# Shaping a nanobody against a Streptomyces repressor-like protein

An aspartate sits on a helix of the target, a tetracyclin repressor-like C-terminal domain-containing protein from Streptomyces, where all three binding loops (CDRs) of the starting nanobody meet. All structures and binding changes described here are computed, not measured.

Target sequence: MLESGDGTTYPEPGTDPRAVITAFLRSLRHGLDNPATASALMALAAQADRDPGAAHALAKISEDRHHALNRLLEPSGTQISADDFAQLVGPVMFRRFLDRRPVTDATIDTVVTHWLTSTRQPDGLPS

Starting nanobody: QVQLQESGGGLVQAGGSLRLSCAASGNIFGINSMGWYRQAPGKEREFVAAILSDSTTKYADSVKGRFTISRDNAKNTVYLQMNSLKPEDTAVYYCASWVWPYWGQGTQVTVSS

Computed backbone of the complex, before any changes:
Amino acid sequence: MLESGDGTTYPEPGTDPRAVITAFLRSLRHGLDNPATASALMALAAQADRDPGAAHALAKISEDRHHALNRLLEPSGTQISADDFAQLVGPVMFRRFLDRRPVTDATIDTVVTHWLTSTRQPDGLPS
Amino acid sequence: QVQLQESGGGLVQAGGSLRLSCAASGNIFGINSMGWYRQAPGKEREFVAAILSDSTTKYADSVKGRFTISRDNAKNTVYLQMNSLKPEDTAVYYCASWVWPYWGQGTQVTVSS
């Protein structure tokens, strides 16, 4: 089955990094809209300064998401560093948990375009 | 692509046991943190248990000591062993990856008194 039980499709590997990263961020947005998932993640975050096990769990979840994105990008030959991964997911996390404004498709497109532009030549021209 | 297949639900008397399975296919699942969630009639879906990619486990307080989550990486399968079941454990149980926060179709667990 290509869809989850709530109708959302899983991201698929692909040769176009823009398409893959966009689908990944839409998937993340969808998952974070689920209160049970969001609540579990925030409970770990709330405990992390006092509980090394919670801090470890957060780090492993982030690492696993990062590795999953790079697995999807393998057909494109693109690989995303840990710092660049944080730049891609950070705006989604901030909107969901801190300022609580919608993560629109336009927001996601802007994040992906900015990253693609920033990882190319400094003068902004495509190769 | 990732596909989740849940099984093991059913009707059981209070005090009984069930073992749920969540089999996943796809390269991403083998390194992912996995979780079990449940939704009782008229209630919001709630966290039950999680197992991280390094096999660290976490449990909701309501199930600690009664439920055990485990994983067989060779089979890409996560298990939830549920012992000492109570009527309040009656719910649809869903597995999900925390990397891909999608849900399976769920499996019904009904605990009769």

Numbering runs sequentially along each chain, not by an antibody scheme, and the aspartate is the target's Asp64. Each round makes one edit to the current lead, the best design so far.

## The CDR3 loop

Round 1. Is the binder improved by W100L?

Result: It appears not; predicted binding hardly changes. Leucine keeps the tryptophan's contacts with target Tyr10, Pro11 and Phe24 but no longer reaches Ala68 or Leu72. Binder Tyr102 also loses its contact with target Ser4 and its hydrogen bond to Ser27. A smaller hydrophobic side chain seems adequate, but without a gain Trp100 stays.

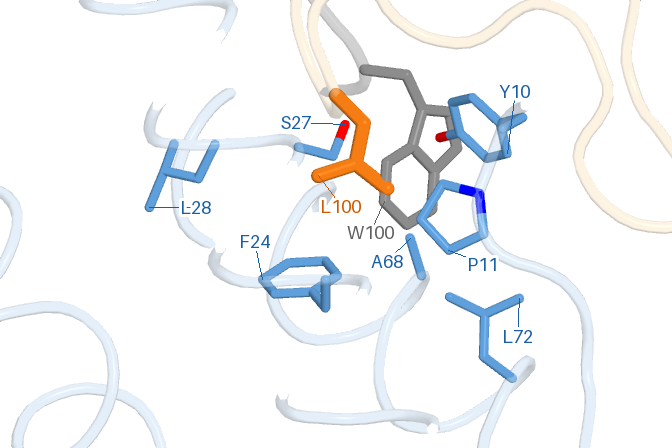
W100L near target Tyr10, Pro11 and Phe24, with the old side chain gray, the new one orange and target residues blue. The close-ups each come from a single predicted structure, whose polar contacts are dashed; some don't hold up in repeat predictions, and the text doesn't count them.

Round 2. Would P101H tighten or loosen the grip on the target?

Result: Tighten it, by prediction. Proline touches only target Gly31, whereas histidine also lies against Ser27 and Leu28 and hydrogen-bonds to Arg65 and the Ser27 backbone. This wider reach probably outweighs the contacts that binder Val2 and Tyr102 give up. P101H joins the current lead.

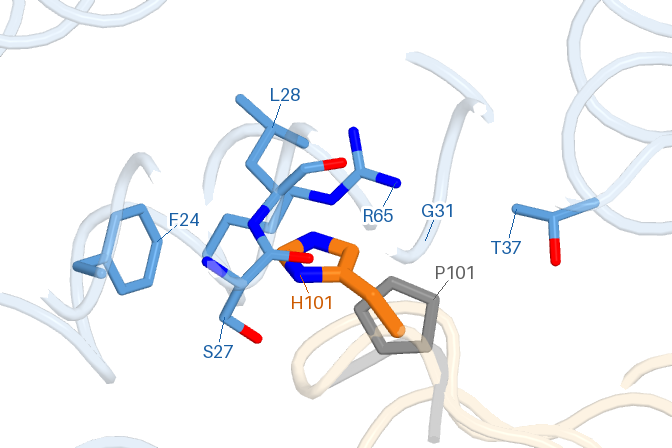
P101H with target Ser27, Leu28, Gly31 and Arg65.

## CDR2 and CDR3 along the Asp64 helix

Round 3. Does S53R, in CDR2, leave binding increased, decreased or unchanged?

Result: Sharply decreased, as modelled. Serine's hydroxyl hydrogen-bonds to target Asp64, and with arginine the nanobody cannot be placed reliably. An opposite charge might look attractive, but the long side chain may not fit where serine does.

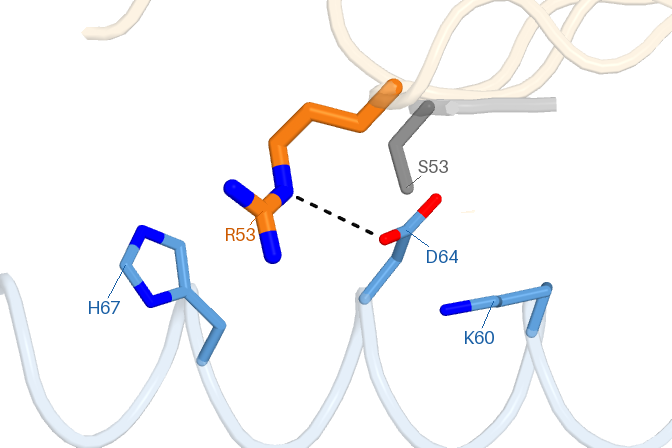
S53R with target Lys60, Asp64 and His67.

Round 4. Is the binder improved by L52M, next door in CDR2?

Result: It appears not; computed binding is about level. Leucine rests on target Ala57 and Lys60, and methionine adds Ile61. Its flexibility may offset the extra contact, and the edit is dropped.

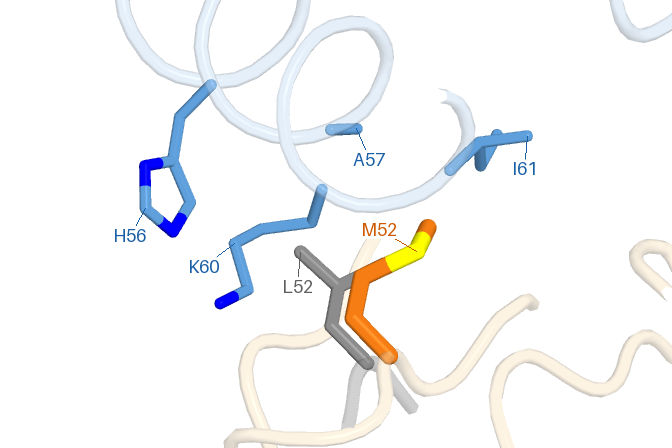
L52M with target Ala57, Lys60 and Ile61.

Round 5. Would V99E, in CDR3, tighten or loosen the grip?

Result: Loosen it greatly, by prediction. Valine sits against target Asp64 and Arg65, while the glutamate variant has no dependable bound structure. Repulsion from Asp64, or the cost of burying a charge, may outweigh any attraction to Arg65.

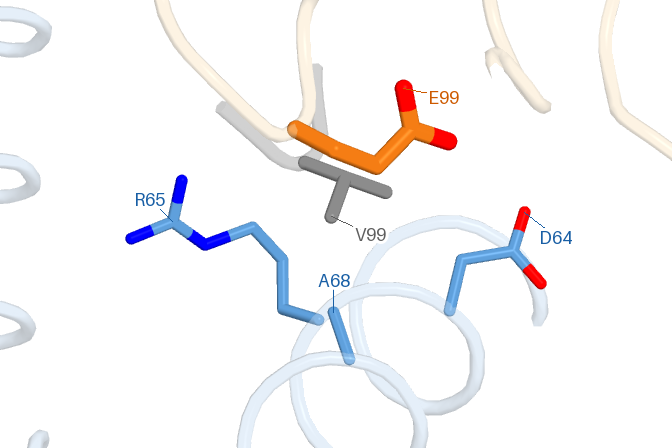
V99E with target Asp64, Arg65 and Ala68.

Round 6. Is binding increased, decreased or unchanged by W98F, also in CDR3?

Result: Essentially unchanged, as computed. Phenylalanine loses tryptophan's contacts with target Ala40, Leu44 and Ile61 but keeps the backbone hydrogen bond to Arg65. The contacts do not explain why the lost packing costs so little. Trp98 stays.

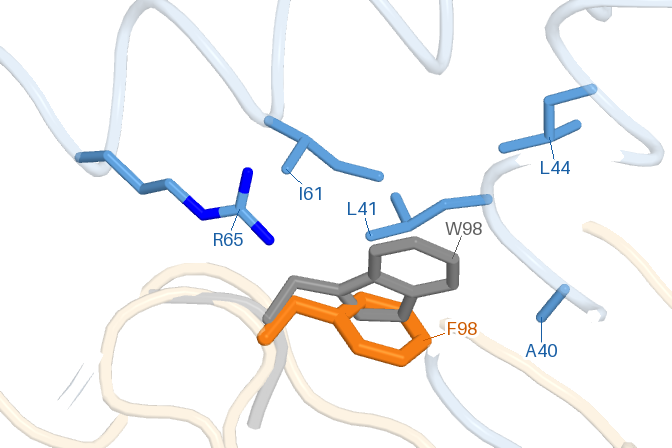
W98F with target Ala40, Leu44, Ile61 and Arg65.

Round 7. Does K58H, at the end of CDR2, improve the binder?

Result: It appears not; expected binding is much the same. Lysine's salt bridge with target Asp51 gives way to a histidine that only grazes Leu44, while binder Val2 regains target Tyr10. The salt bridge seems dispensable, though the current lead keeps it.

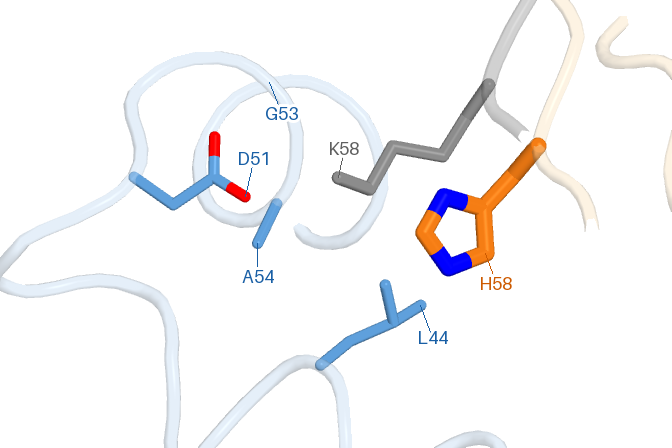
K58H with target Leu44 and Asp51.

Round 8. Would S53L tighten or loosen the grip?

Result: Loosen it severely, as modelled. Leucine has no hydroxyl to replace serine's bond to target Asp64, and no trustworthy bound arrangement emerges. A bulky, oily group is probably a poor neighbor for this carboxylate.

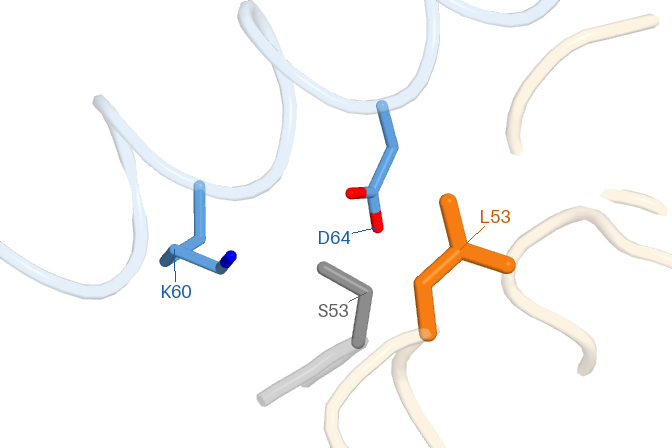
S53L with target Lys60 and Asp64.

## The end of CDR3

Round 9. Does Y102L leave binding increased, decreased or unchanged?

Result: About unchanged, by prediction. In the current lead the tyrosine leans on Tyr10, in a loop near the target's amino terminus, and leucine does likewise. The aromatic ring appears unnecessary, but this edit is not adopted.

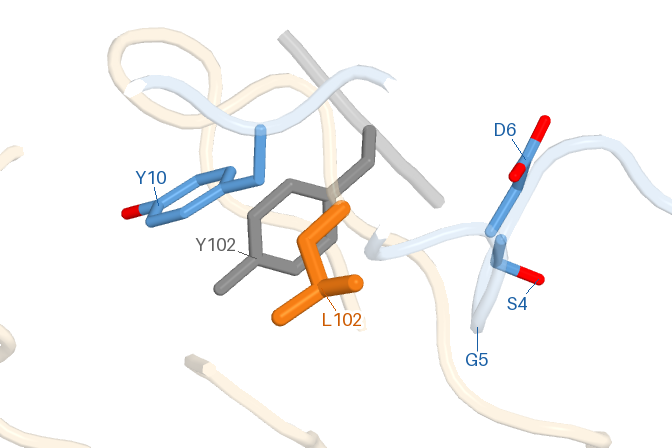
Y102L with target Ser4, Gly5, Asp6 and Tyr10.

## CDR2 opposite target Lys60

Round 10. Is the binder improved by S53P?

Result: It appears not; predicted binding becomes far worse. The hydroxyl that bonds to target Asp64 is gone, and the nanobody's position is uncertain. Proline also lacks a backbone NH and restricts the loop's shape, so compactness alone seems insufficient.

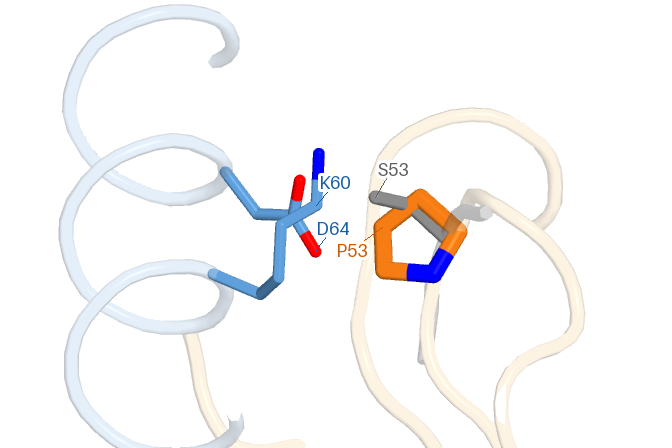
S53P, laid onto the earlier design's pose, with target Lys60 and Asp64.

Round 11. Would L52E tighten or loosen the grip?

Result: Loosen it a great deal, as computed. Leucine covers target Ala57 and Lys60, whereas glutamate yields no convincing complex. Despite the lysine's charge, this patch probably acts as a nonpolar surface, since much of a lysine side chain is hydrocarbon.

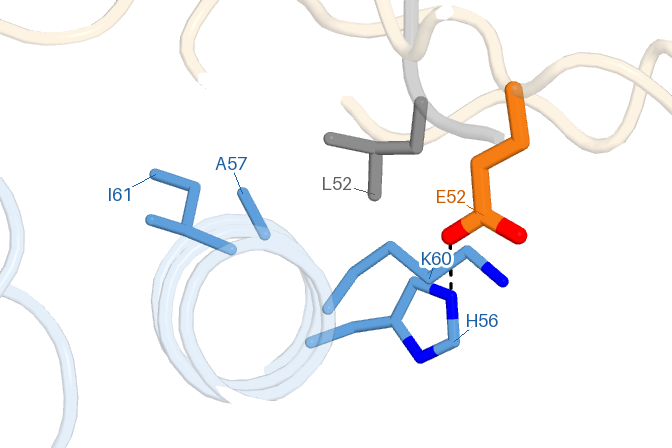
L52E with target Ala57, Lys60 and Ile61.

Round 12. Is binding increased, decreased or unchanged by L52F?

Result: Increased, by prediction. Phenylalanine keeps target Ala57 and Lys60 and adds Ile61. Binder Ser33 settles against target Asp64 and binder Val2 against target Tyr10, although binder Trp98 leaves target Leu44. Methionine also reaches Ile61 without benefit, so the broad, rigid ring may make the difference. L52F joins P101H in the current lead.

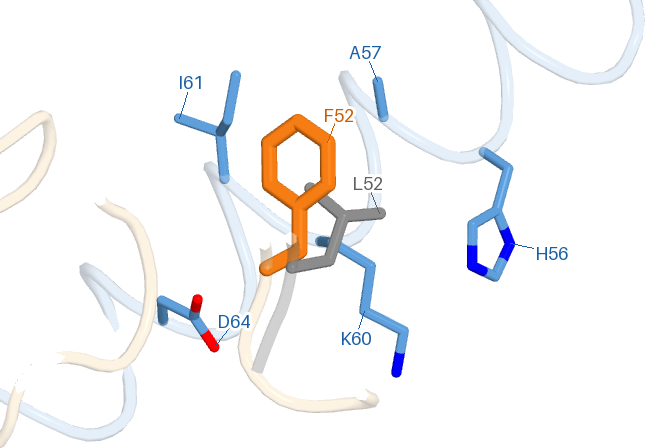
L52F with target Ala57, Lys60, Ile61 and Asp64.

## CDR3 opposite target Gly31

Round 13. Does H101D improve the binder?

Result: It appears not; modelled binding worsens. In the current lead, histidine lies against target Ser27, Leu28 and Gly31, without the hydrogen bonds seen in round 2. Aspartate keeps Gly31 and hydrogen-bonds to His30 but gives up Ser27 and Leu28. Proline misses those residues too, suggesting that covering them matters more than adding a polar bond.

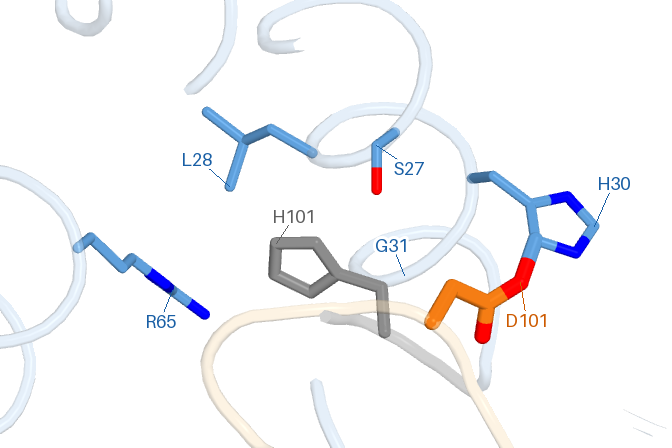
H101D with target Ser27, Leu28, His30 and Gly31.

## Polar side chains across the three loops

Round 14. Would S33I, in CDR1, tighten or loosen the grip?

Result: Loosen it sharply, by prediction. Serine makes side-chain and backbone hydrogen bonds to target Asp64. Isoleucine touches Asp64 and Ile61 but forms neither bond, the nanobody shifts, and binder Trp98 parts from target Leu41. Nonpolar contact seems a poor substitute for hydrogen bonding here.

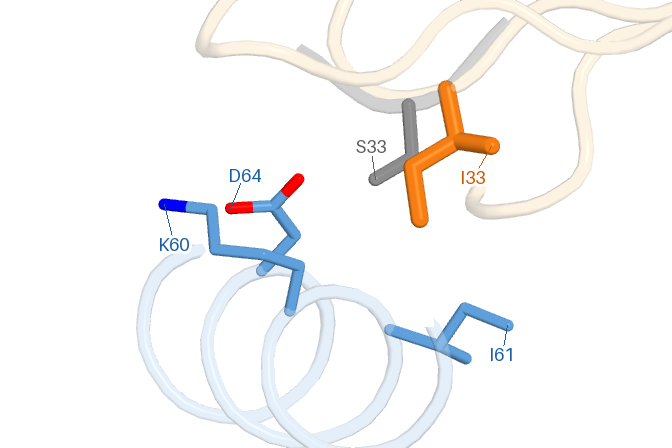
S33I with target Ile61 and Asp64.

Round 15. Does D54S, in CDR2, leave binding increased, decreased or unchanged?

Result: Decreased, as computed. Aspartate hydrogen-bonds to target His56 and rests against Lys60. Serine touches both without the bond, and binder Ser33 loses its packing against target Asp64. The carboxylate probably suits the neighboring histidine and lysine better than a short, neutral hydroxyl does.

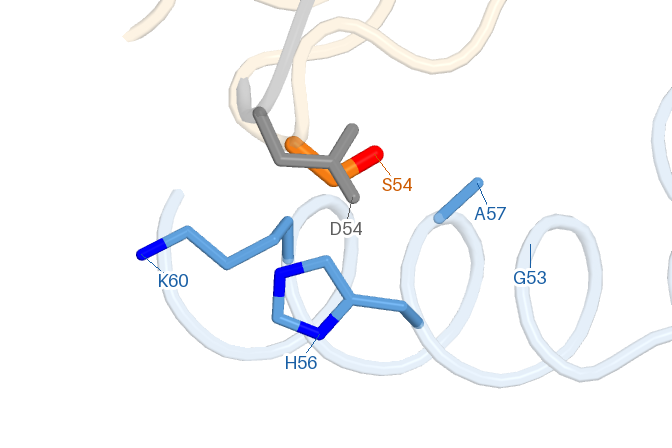
D54S, with the old binder laid onto the new pose, near target His56 and Lys60.

Round 16. Is the binder improved by Y102N, in CDR3?

Result: It appears so, by a large predicted margin. Asparagine touches target Tyr10 just as tyrosine does, so the local contacts do not explain the gain. The nanobody shifts, bringing binder Lys58 onto target Ala54 and taking binder Val2 off target Tyr10. Leucine makes little difference in an earlier lead, so a side chain both smaller and polar may allow better seating. Y102N is carried forward.

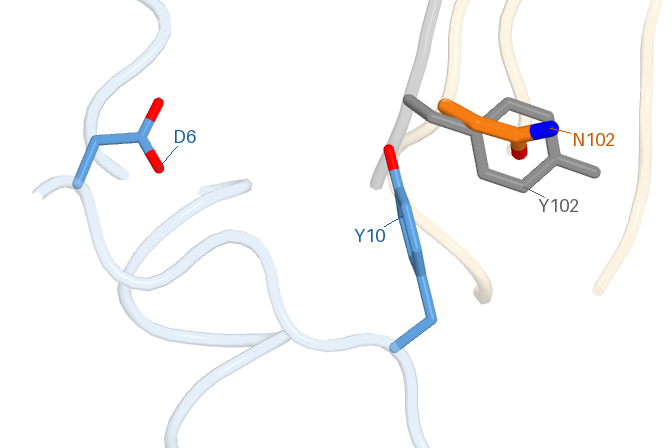
Y102N with target Asp6 and Tyr10.

Round 17. Would S53Y, in CDR2, tighten or loosen the grip?

Result: Loosen it greatly, as modelled. Tyrosine touches target Glu63 and Asp64 and hydrogen-bonds to Glu63, but serine's backbone and side-chain bonds to Asp64 vanish. Binder Thr56 and Lys58 lose their packing against target His56 and Ala54, respectively, while binder His101 regains its bond to target Arg65. A hydroxyl so far from the backbone apparently cannot do serine's job.

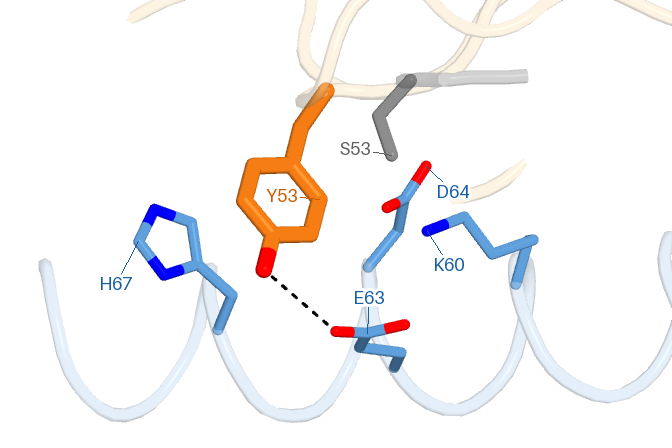
S53Y with target Glu63 and Asp64.

## The whole interface

The best design carries L52F, P101H and Y102N. It is predicted to bind far better than the starting nanobody, and its interface is modelled with confidence.

Final nanobody: QVQLQESGGGLVQAGGSLRLSCAASGNIFGINSMGWYRQAPGKEREFVAAIFSDSTTKYADSVKGRFTISRDNAKNTVYLQMNSLKPEDTAVYYCASWVWHNWGQGTQVTVSS

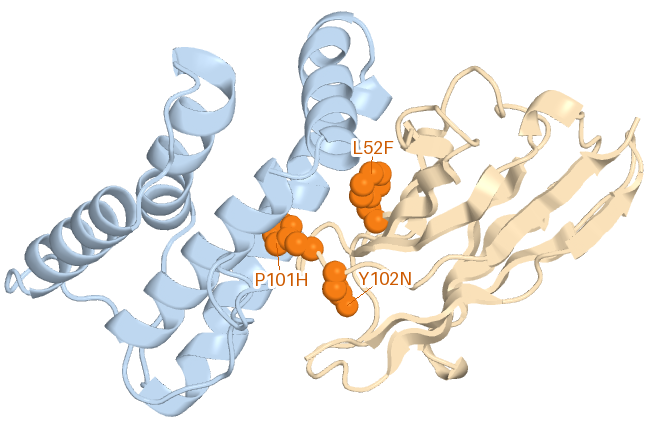
The whole final complex, with the target pale blue, the binder pale orange and the side chains changed by L52F, P101H and Y102N as orange spheres.

What does this target want from a binder? The predictions favor serines at binder positions 33 and 53 to hydrogen-bond with target Asp64. Around them, they favor an aromatic ring at 52 over target Ala57, Lys60 and Ile61, an aspartate at 54 beside target His56, and valine over glutamate at 99. In the rest of CDR3, they prefer a histidine at 101 that covers target Ser27 and Leu28, and a small, polar asparagine at 102, though the reason for the latter is uncertain. Binder positions 58, 98 and 100 each tolerate the one substitute tried.

The predictions argue against bulky side chains at binder positions 33 and 53, proline at 53, and acidic residues at 52, 99 or 101, even where a target lysine or arginine lies nearby.